# Replacements in a minibinder against a putative pre-16S rRNA nuclease

A phenylalanine on a strand of the target meets side chains from two helices of the starting binder. Beside it lie an acidic loop and a helical surface that mixes nonpolar and charged residues. The target is a putative pre-16S rRNA nuclease from Candidatus Azambacteria, possibly a single domain, and the binder has 86 residues.

Target sequence: MKYLGIDYGEKRIGIAVSDDNGMIAFPHATIENISSTLAEIKKICDAEKPVQIVIGMPMLIGEVSPFMRTIRMFGDALARFVQIPVVYENEIFTTKMATRDGAKKNTLDQSSAALILQSWIDRNRKKE

Starting binder: MSELLRKIEEYERRFDENAESFLLALLFISAADYLAEMYARTREERRRIRRFIDRVIDVIERSEFDDEEEREEALEKLREIRRRLA

In silico complex, binder last:
């Protein structure tokens, strides 16, 4: 069973896909966040057939920001559009790494999506 | 054994395509941990997983990282997994 990971940004969206066993996430693509974004993600879903989409949520524990609401609205629209369930993964560990030197300068958005998805996979694997 | 070799070949290929950043190195720590947990039954299997880990370590040692402390943390995690496969 495959999973899809998403790092949502206002300008660009990073996409990751797991291996066939849903154990390791890999970077897949970075796409623009424009009016055709849901259709582009649907093309990826049609090709990869994930059973779960995981979207990163910023680390502000206990707080809700306008950007978090934007991510939630995006995720709800995406779930309806592709008919695949969406869950949200807290980016606490990823955000700590990203803010150590300020902005992420050498990290592709799809690499961030892979880390988000891998964090979710690892947490769910330990439940076993 | 054939399933292990297939997984190693897949992960090595993806590693070769993606081994340029610290963030991607974390994915291959997870891959090493997964292989060690699920496929390390025989001495030969453990040896082959150790070879994969050694390859990841070698690339991480040569790669450009934003923070040397983060490189050393990644290497230590890989070495810990490797020690479990002795």
């Amino acid at each position: 069973m495959k999973y899809l990971g998403i790092d949502y940004g206002e300008k660009r969206i990073g996409i990751a896909v797991s291996d066939d066993n849903g154990m390791i996430a890999f970077p897949h693509a970075t796409i623009e966040n424009i009016s055709s974004t849901l259709a582009e993600i649907k093309k990826i879903c049609d090709a990869e057939k994930p059973v779960q989409i995981v979207i990163g949520m910023p680390m502000l524990i206990g707080e809700v920001s306008p950007f978090m609401r934007t991510i939630r609205m995006f995720g709800d629209a995406l779930a309806r559009f592709v008919q695949i369930p969406v869950v949200y993964e807290n980016e606490i560990f990823t955000t700590k790494m990203a803010t150590r030197d300020g902005a992420k300068k050498n990290t592709l958005d799809q690499s961030s999506a892979a880390l988000i998805l891998q964090s979710w996979i690892d947490r769910n694997r330990k439940k076993e | 054994m054939s399933e292990l070799l297939r997984k190693i070949e897949e992960y090595e290929r993806r590693f070769d395509e993606n081994a340029e950043s610290f963030l991607l190195a974390l994915l291959f720590i997870s891959a090493a941990d997964y292989l060690a947990e699920m496929y390390a039954r025989t001495r030969e299997e453990r040896r082959r997983i150790r070879r994969f880990i050694d390859r990841v370590i070698d690339v991480i040692e040569r790669s450009e990282f934003d923070d040397e402390e983060e490189r050393e943390e990644a290497l230590e995690k890989l070495r810990e997994i490797r020690r479990r496969l002795a």

All structures and outcomes here are computed, and none has been tested experimentally.

## F22R

With F22R in helix 2, predicted binding is essentially unchanged. The phenylalanine only grazes target M97, so there is probably little to lose. The arginine lies near the like charge of target R100 without evident cost. The starting design stays.

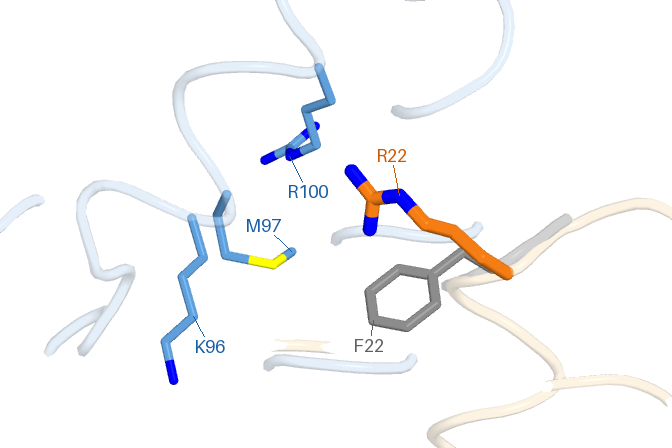
F22R near target K96, M97 and R100, with the old side chain gray, the new one orange and target residues blue. Each close-up shows one of several predicted models, with close polar atoms joined by dashes; the text counts only contacts that most of the models share.

## R14Y

R14Y in helix 1 makes a much poorer predicted binder. The arginine rests against target F26, and the tyrosine variant cannot be placed reliably. A rigid ring may fit here less well than a flexible chain.

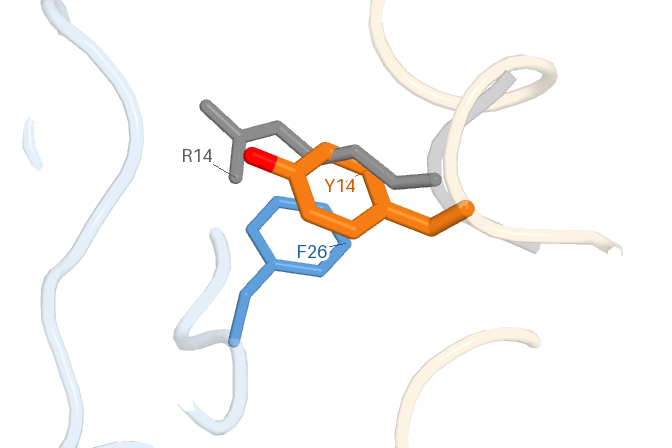
R14Y beside target F26.

## A31V/D66Y

A31V/D66Y is predicted to impair binding, and its pose is uncertain. Binder A31 in helix 2 sits against target I24, where a branched valine may be too large. Binder D66, in a loop, has no lasting contact, but its replacement could also contribute.

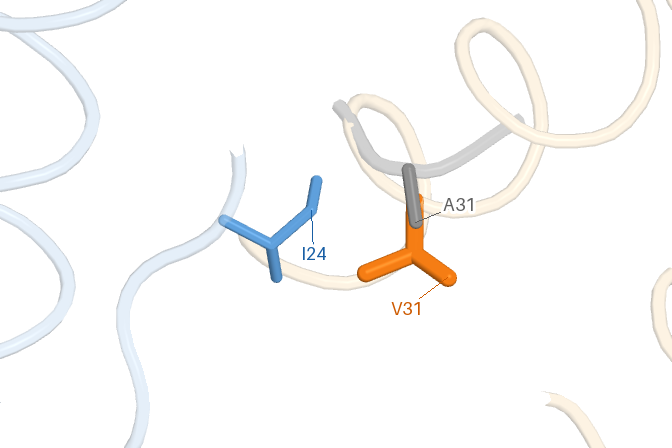
A31V beside target I24.

## Y11R/D67E

Predicted binding is far weaker with Y11R/D67E, and no dependable pose emerges. Binder Y11 in helix 1 hydrogen-bonds to target D19 and lies against I24 and F26, a combined role that arginine may not fill. The binder's loop residue D67 pairs with target R100, and lengthening it could disturb that salt bridge.

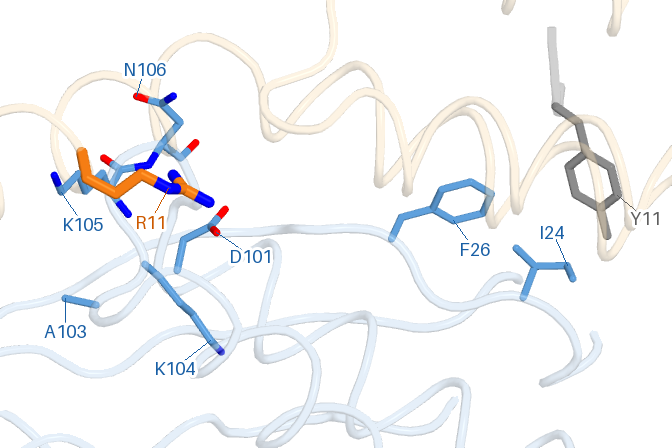
Y11R, with the variant laid onto the earlier pose, and target residues including I24, F26 and K104.

## F22R/D66E

F22R/D66E leaves predicted binding about level. The arginine brushes target A103 in place of M97, and neither acid at binder position 66 makes a persistent contact. The starting design is still the best design so far.

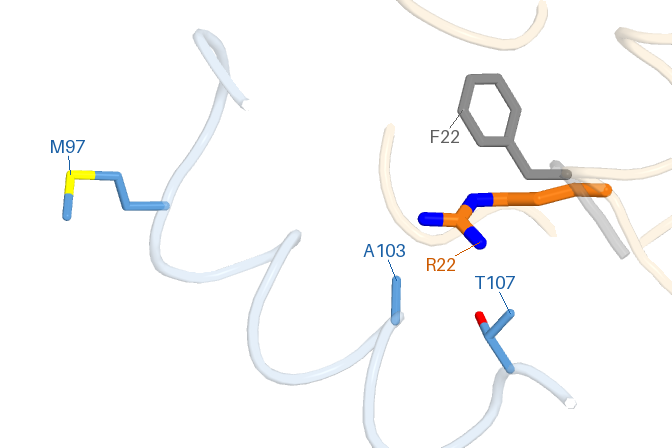
F22R near target M97, A103 and T107.

## F15L/N18I

F15L/N18I is a far better predicted binder and becomes the best design so far. Binder position 15 in helix 1 has no regular target contact before or after. In the following loop, N18 lies against target P27, whereas I18 lightly touches F26.

The larger change is a shift in pose. Binder E20 gains hydrogen bonds to target S111 and the backbone of L108, and binder F22 meets target A103. Binder L24 loses target S111, and binder L27 loses target A114 and L115. The benefit may come from this reseating, though neither replacement can be credited separately.

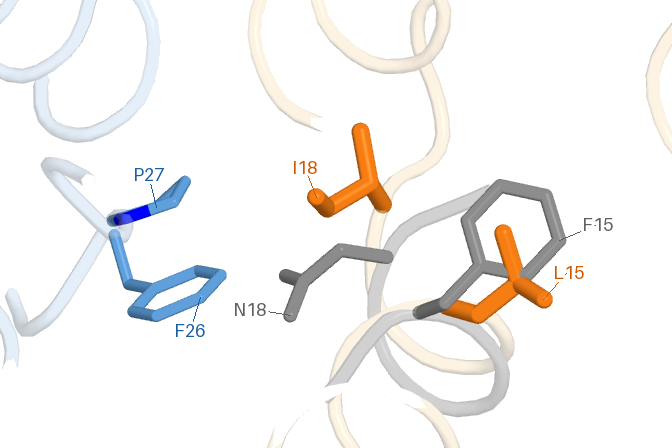
N18I and F15L with target F26 and P27.

## R14M/L27Y

R14M/L27Y is predicted to bind much more weakly, with no trustworthy pose. Binder R14 leans on target F26, while binder L27 in helix 2 fits among target I24, A25, F26 and Q118. Tyrosine could crowd that space, and methionine lacks the flat, charged group that arginine can offer a ring.

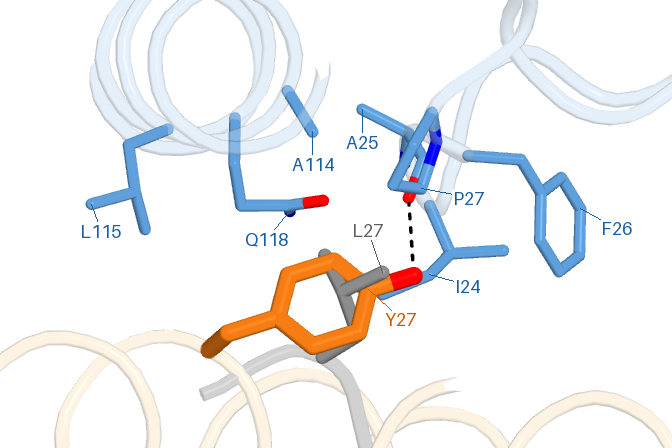
L27Y among target residues including I24, A25, F26 and Q118.

## S30K

Predicted binding is stronger with S30K in helix 2, and it is carried forward. The serine hardly reaches target I24, Q118 and D122. Lysine lies along Q118 and forms a salt bridge with D122, so its length and charge both appear useful.

In helix 1, binder R6, K7 and E10 gain contacts with target D20, N21 and D19, respectively. Binder F22 loses target T107, binder L23 loses target A114, and the salt bridge from binder E70 to target R100 disappears.

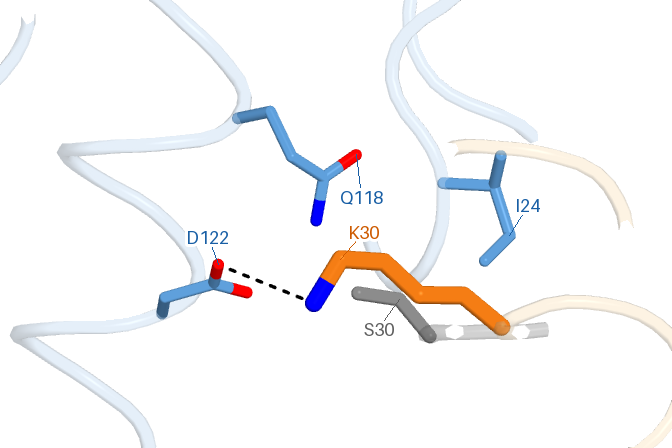
S30K with target I24, Q118 and D122.

## A19Q/L23F

A19Q/L23F greatly impairs predicted binding. The binder's loop residue 19 gives up a faint contact with target L108. In helix 2, L23 nestles among target P27, S111 and L115, but phenylalanine keeps only S111 and L115.

Binder K7, F22 and L27 lose contacts with target N21, L115 and A25, respectively, although binder E37 gains a salt bridge with target R125. The ring may be too bulky, but the glutamine's share is unknown.

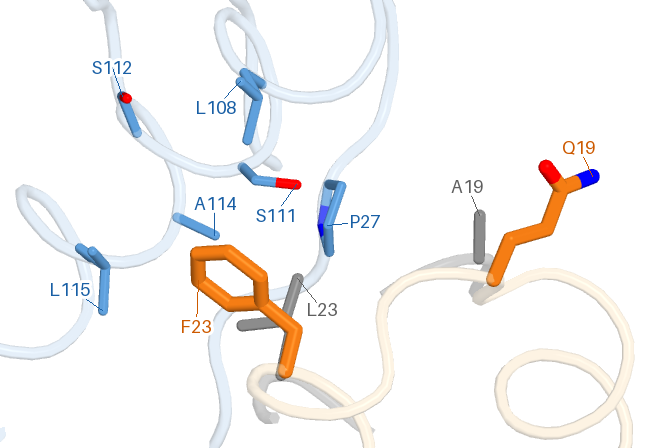
L23F and A19Q with target residues including P27, L108, S111 and L115.

## L23N/F28N

L23N/F28N is a much poorer predicted binder whose placement is unresolved. Both replacements put a polar amide where helix 2 offers a nonpolar side chain: binder L23 against target P27, S111 and L115, and binder F28 against target F26. Losing that hydrophobic contact is a plausible cause.

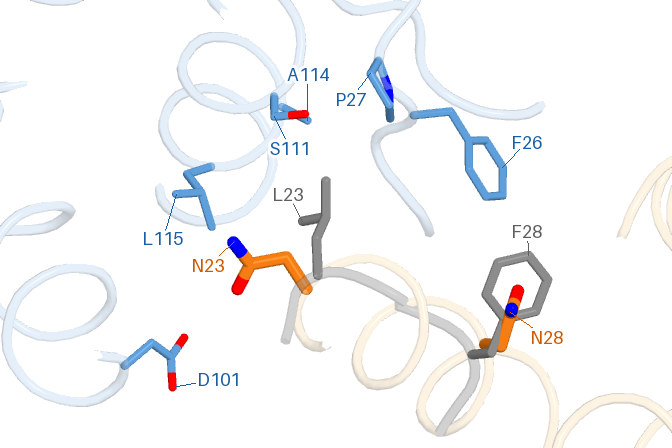
L23N and F28N, with the variant laid onto the earlier pose, near target F26, P27, S111 and L115.

## E10D/Y11F

With E10D/Y11F in helix 1, predicted binding is far weaker and the pose is doubtful. Phenylalanine keeps a ring for target I24 and F26 but has no hydroxyl to offer D19. Binder E10 also touches target D19, close to the like charge of D20, and aspartate shortens its reach. Either change could matter.

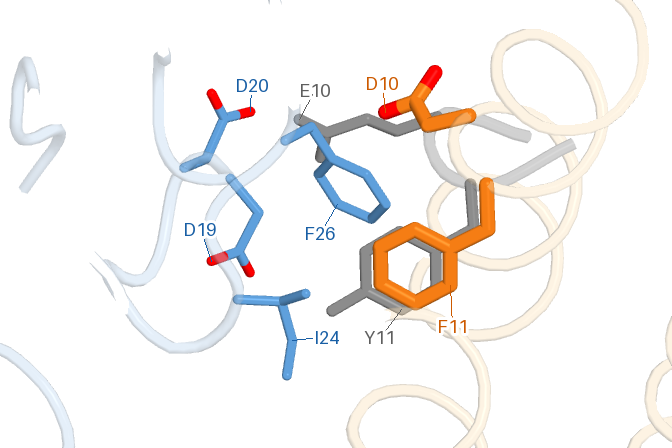
Y11F and E10D with target D19, D20, I24 and F26.

## E10R/K30Y

E10R/K30Y is predicted to impair binding severely, leaving no credible pose. Arginine at binder position 10 might seem suited to target D19 and D20, but tyrosine at position 30 cannot keep the salt bridge with target D122. The arginine's own effect remains unknown.

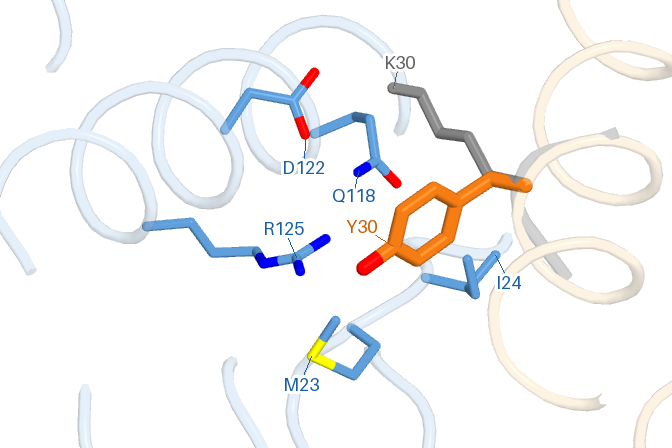
K30Y, with the variant laid onto the earlier pose, near target residues including Q118, D122 and R125.

## M38D/R71K

M38D/R71K is predicted to improve binding and joins F15L/N18I/S30K in the best design so far. Neither binder position, 38 in helix 2 or 71 in helix 4, holds a consistent target contact before or after. The contacts do not explain the gain.

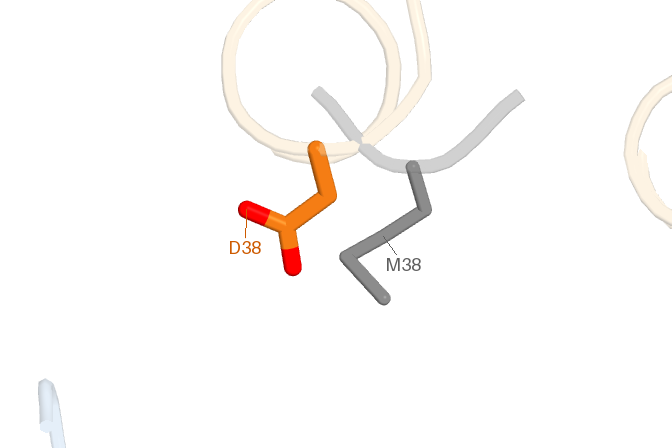
M38D, with no target residue close enough to be drawn.

## F22G/L27R

F22G/L27R is predicted to bind far more weakly and cannot be positioned with confidence. Binder F22 now rests against target K104 and L115; glycine removes that surface and may loosen helix 2. Arginine brings a charge to where binder L27 meets target I24, A25 and Q118, a largely nonpolar setting.

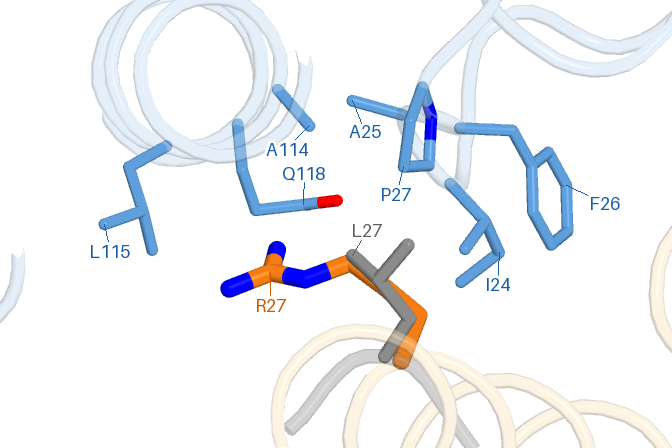
L27R among target residues including I24, A25, F26 and Q118.

## L23H/F28N

Predicted binding falls sharply with L23H/F28N, and the pose is again unreliable. The binder trades its leucine at target P27, S111 and L115 for a polar ring, and its phenylalanine at target F26 for a small amide. Both changes may weaken the nonpolar face of helix 2.

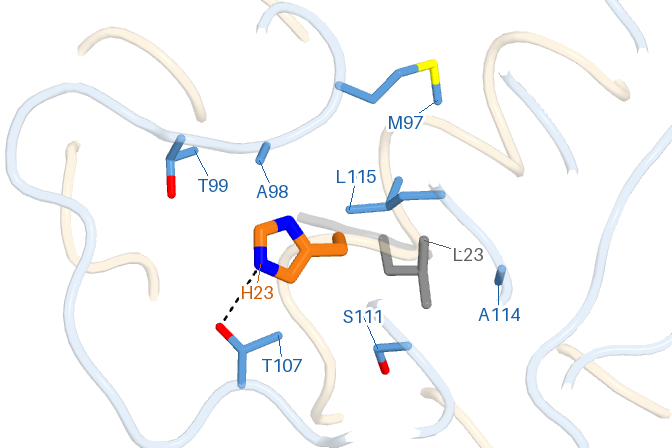
L23H near target residues including M97, S111 and L115.

## L23H/D58S

L23H/D58S gives a much poorer predicted binder. The histidine keeps target L115 but loses P27 and S111, while binder position 58 in helix 3 has no stable contact in either form. The pose shifts, and binder E20 loses its hydrogen bonds to target L108 and S111. A salt bridge from binder E70 to target R100 appears but does not seem to compensate.

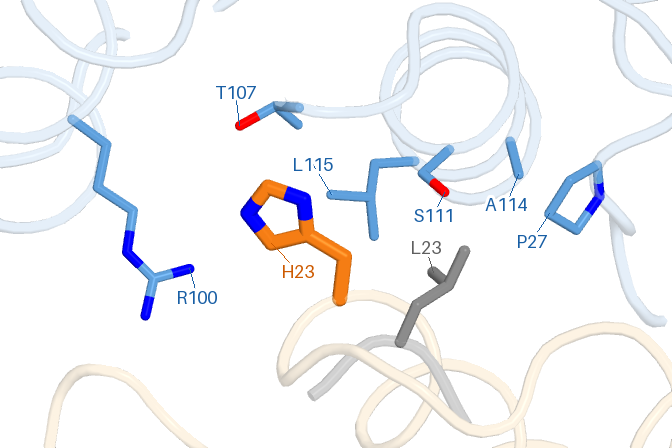
L23H with target residues including P27, S111 and L115.

## F22R/L23H

F22R/L23H leaves predicted binding far weaker. The arginine only skims target A103, where phenylalanine met K104 and L115, and the histidine holds S111 and L115 without P27. Binder L27 also parts from target I24, A25 and Q118. F22R was neutral in the starting design, which points toward the histidine, though F22 has more contact to lose here.

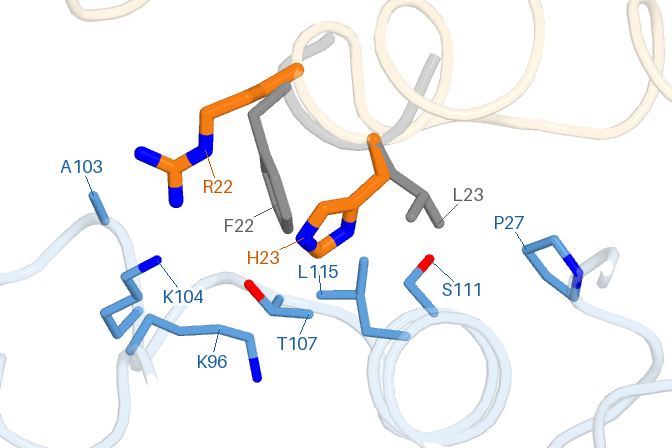
L23H and F22R with target residues including P27, A103, K104, S111 and L115.

## L23D/E70H

L23D/E70H is predicted to bind much more weakly. The binder adopts a different pose, with the aspartate retaining only target L115. In helix 4, binder position 70 loses its marginal contacts with target D101 and G102. A carboxylate probably suits the leucine's mostly nonpolar site badly.

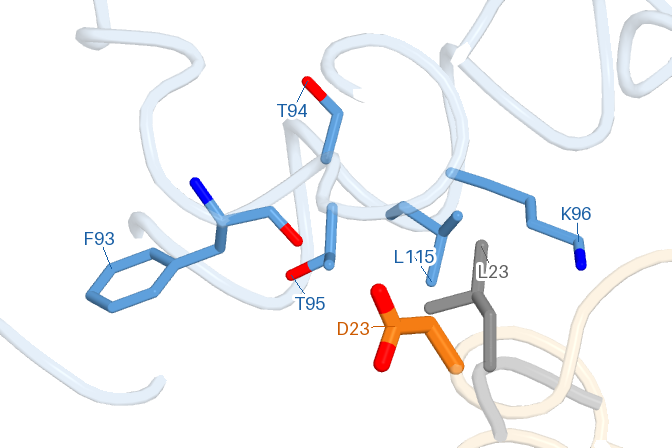
L23D, with the old binder laid onto the new pose, near target F93, T94, T95, K96 and L115.

## L23H

L23H alone is a far poorer predicted binder. Histidine keeps target S111 but loses P27 and L115. Binder E20 lets go of target L108 and binder F22 of target L115, although binder L27 picks up target P27.

This replacement is therefore enough for a large predicted loss. Variants with phenylalanine, asparagine or aspartate here also fare badly, each alongside another replacement, suggesting that leucine's shape and hydrophobicity both count.

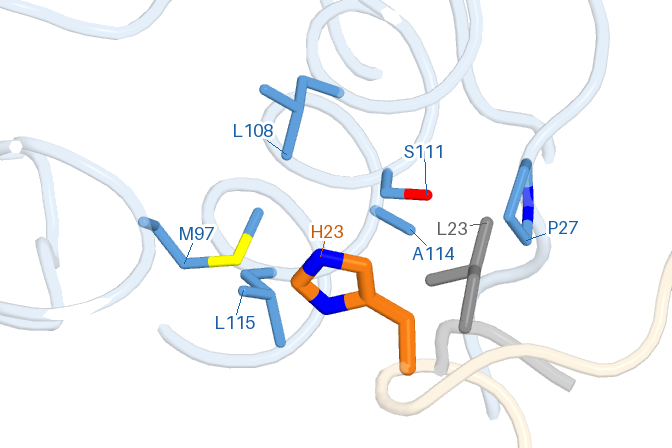
L23H with target residues including P27, L108, S111 and L115.

## The final design and what the target wants

The best design overall carries F15L/N18I/S30K/M38D/R71K. It is a far better predicted binder than the start, and its interface is modelled with confidence.

Final binder: MSELLRKIEEYERRLDEIAESFLLALLFIKAADYLAEDYARTREERRRIRRFIDRVIDVIERSEFDDEEEKEEALEKLREIRRRLA

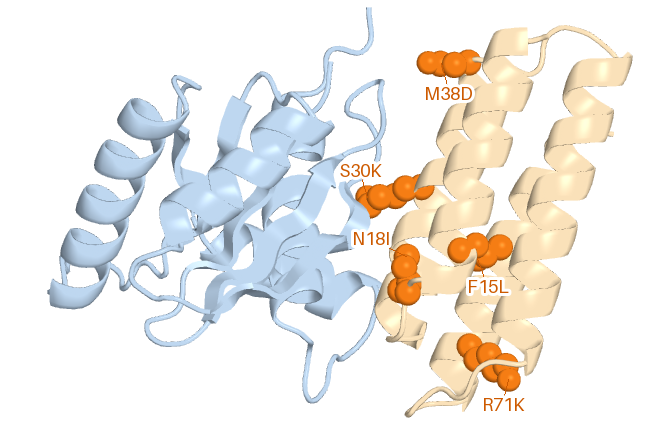
The final complex, with the target pale blue, the binder pale orange and side chains that differ from the start as orange spheres.

The predictions favor a nonpolar face on helix 2. The clearest requirement is binder L23, fitted among target P27, S111 and L115. Binder L27 and A31 cover target I24, and binder Y11, R14 and F28 surround target F26. Binder I18, F22 and Y34 extend the contact to target P27, L115 and M23, respectively.

Around this core, the predictions favor polar groups that reach a partner: binder K30 to target D122, binder K7 and Y11 to target D19, and binder E20 to target S111 and the L108 backbone. L15, D38 and K71 belong to favorable pairs but have no clear role in contacting the target.

They disfavor histidine at binder position 23 and tyrosine at 14. Evidence from paired replacements also cautions against polar or bulkier side chains at 23 and 27, a larger one at 31, and loss of the ring at 28, the hydroxyl at 11 or the positive charge at 30.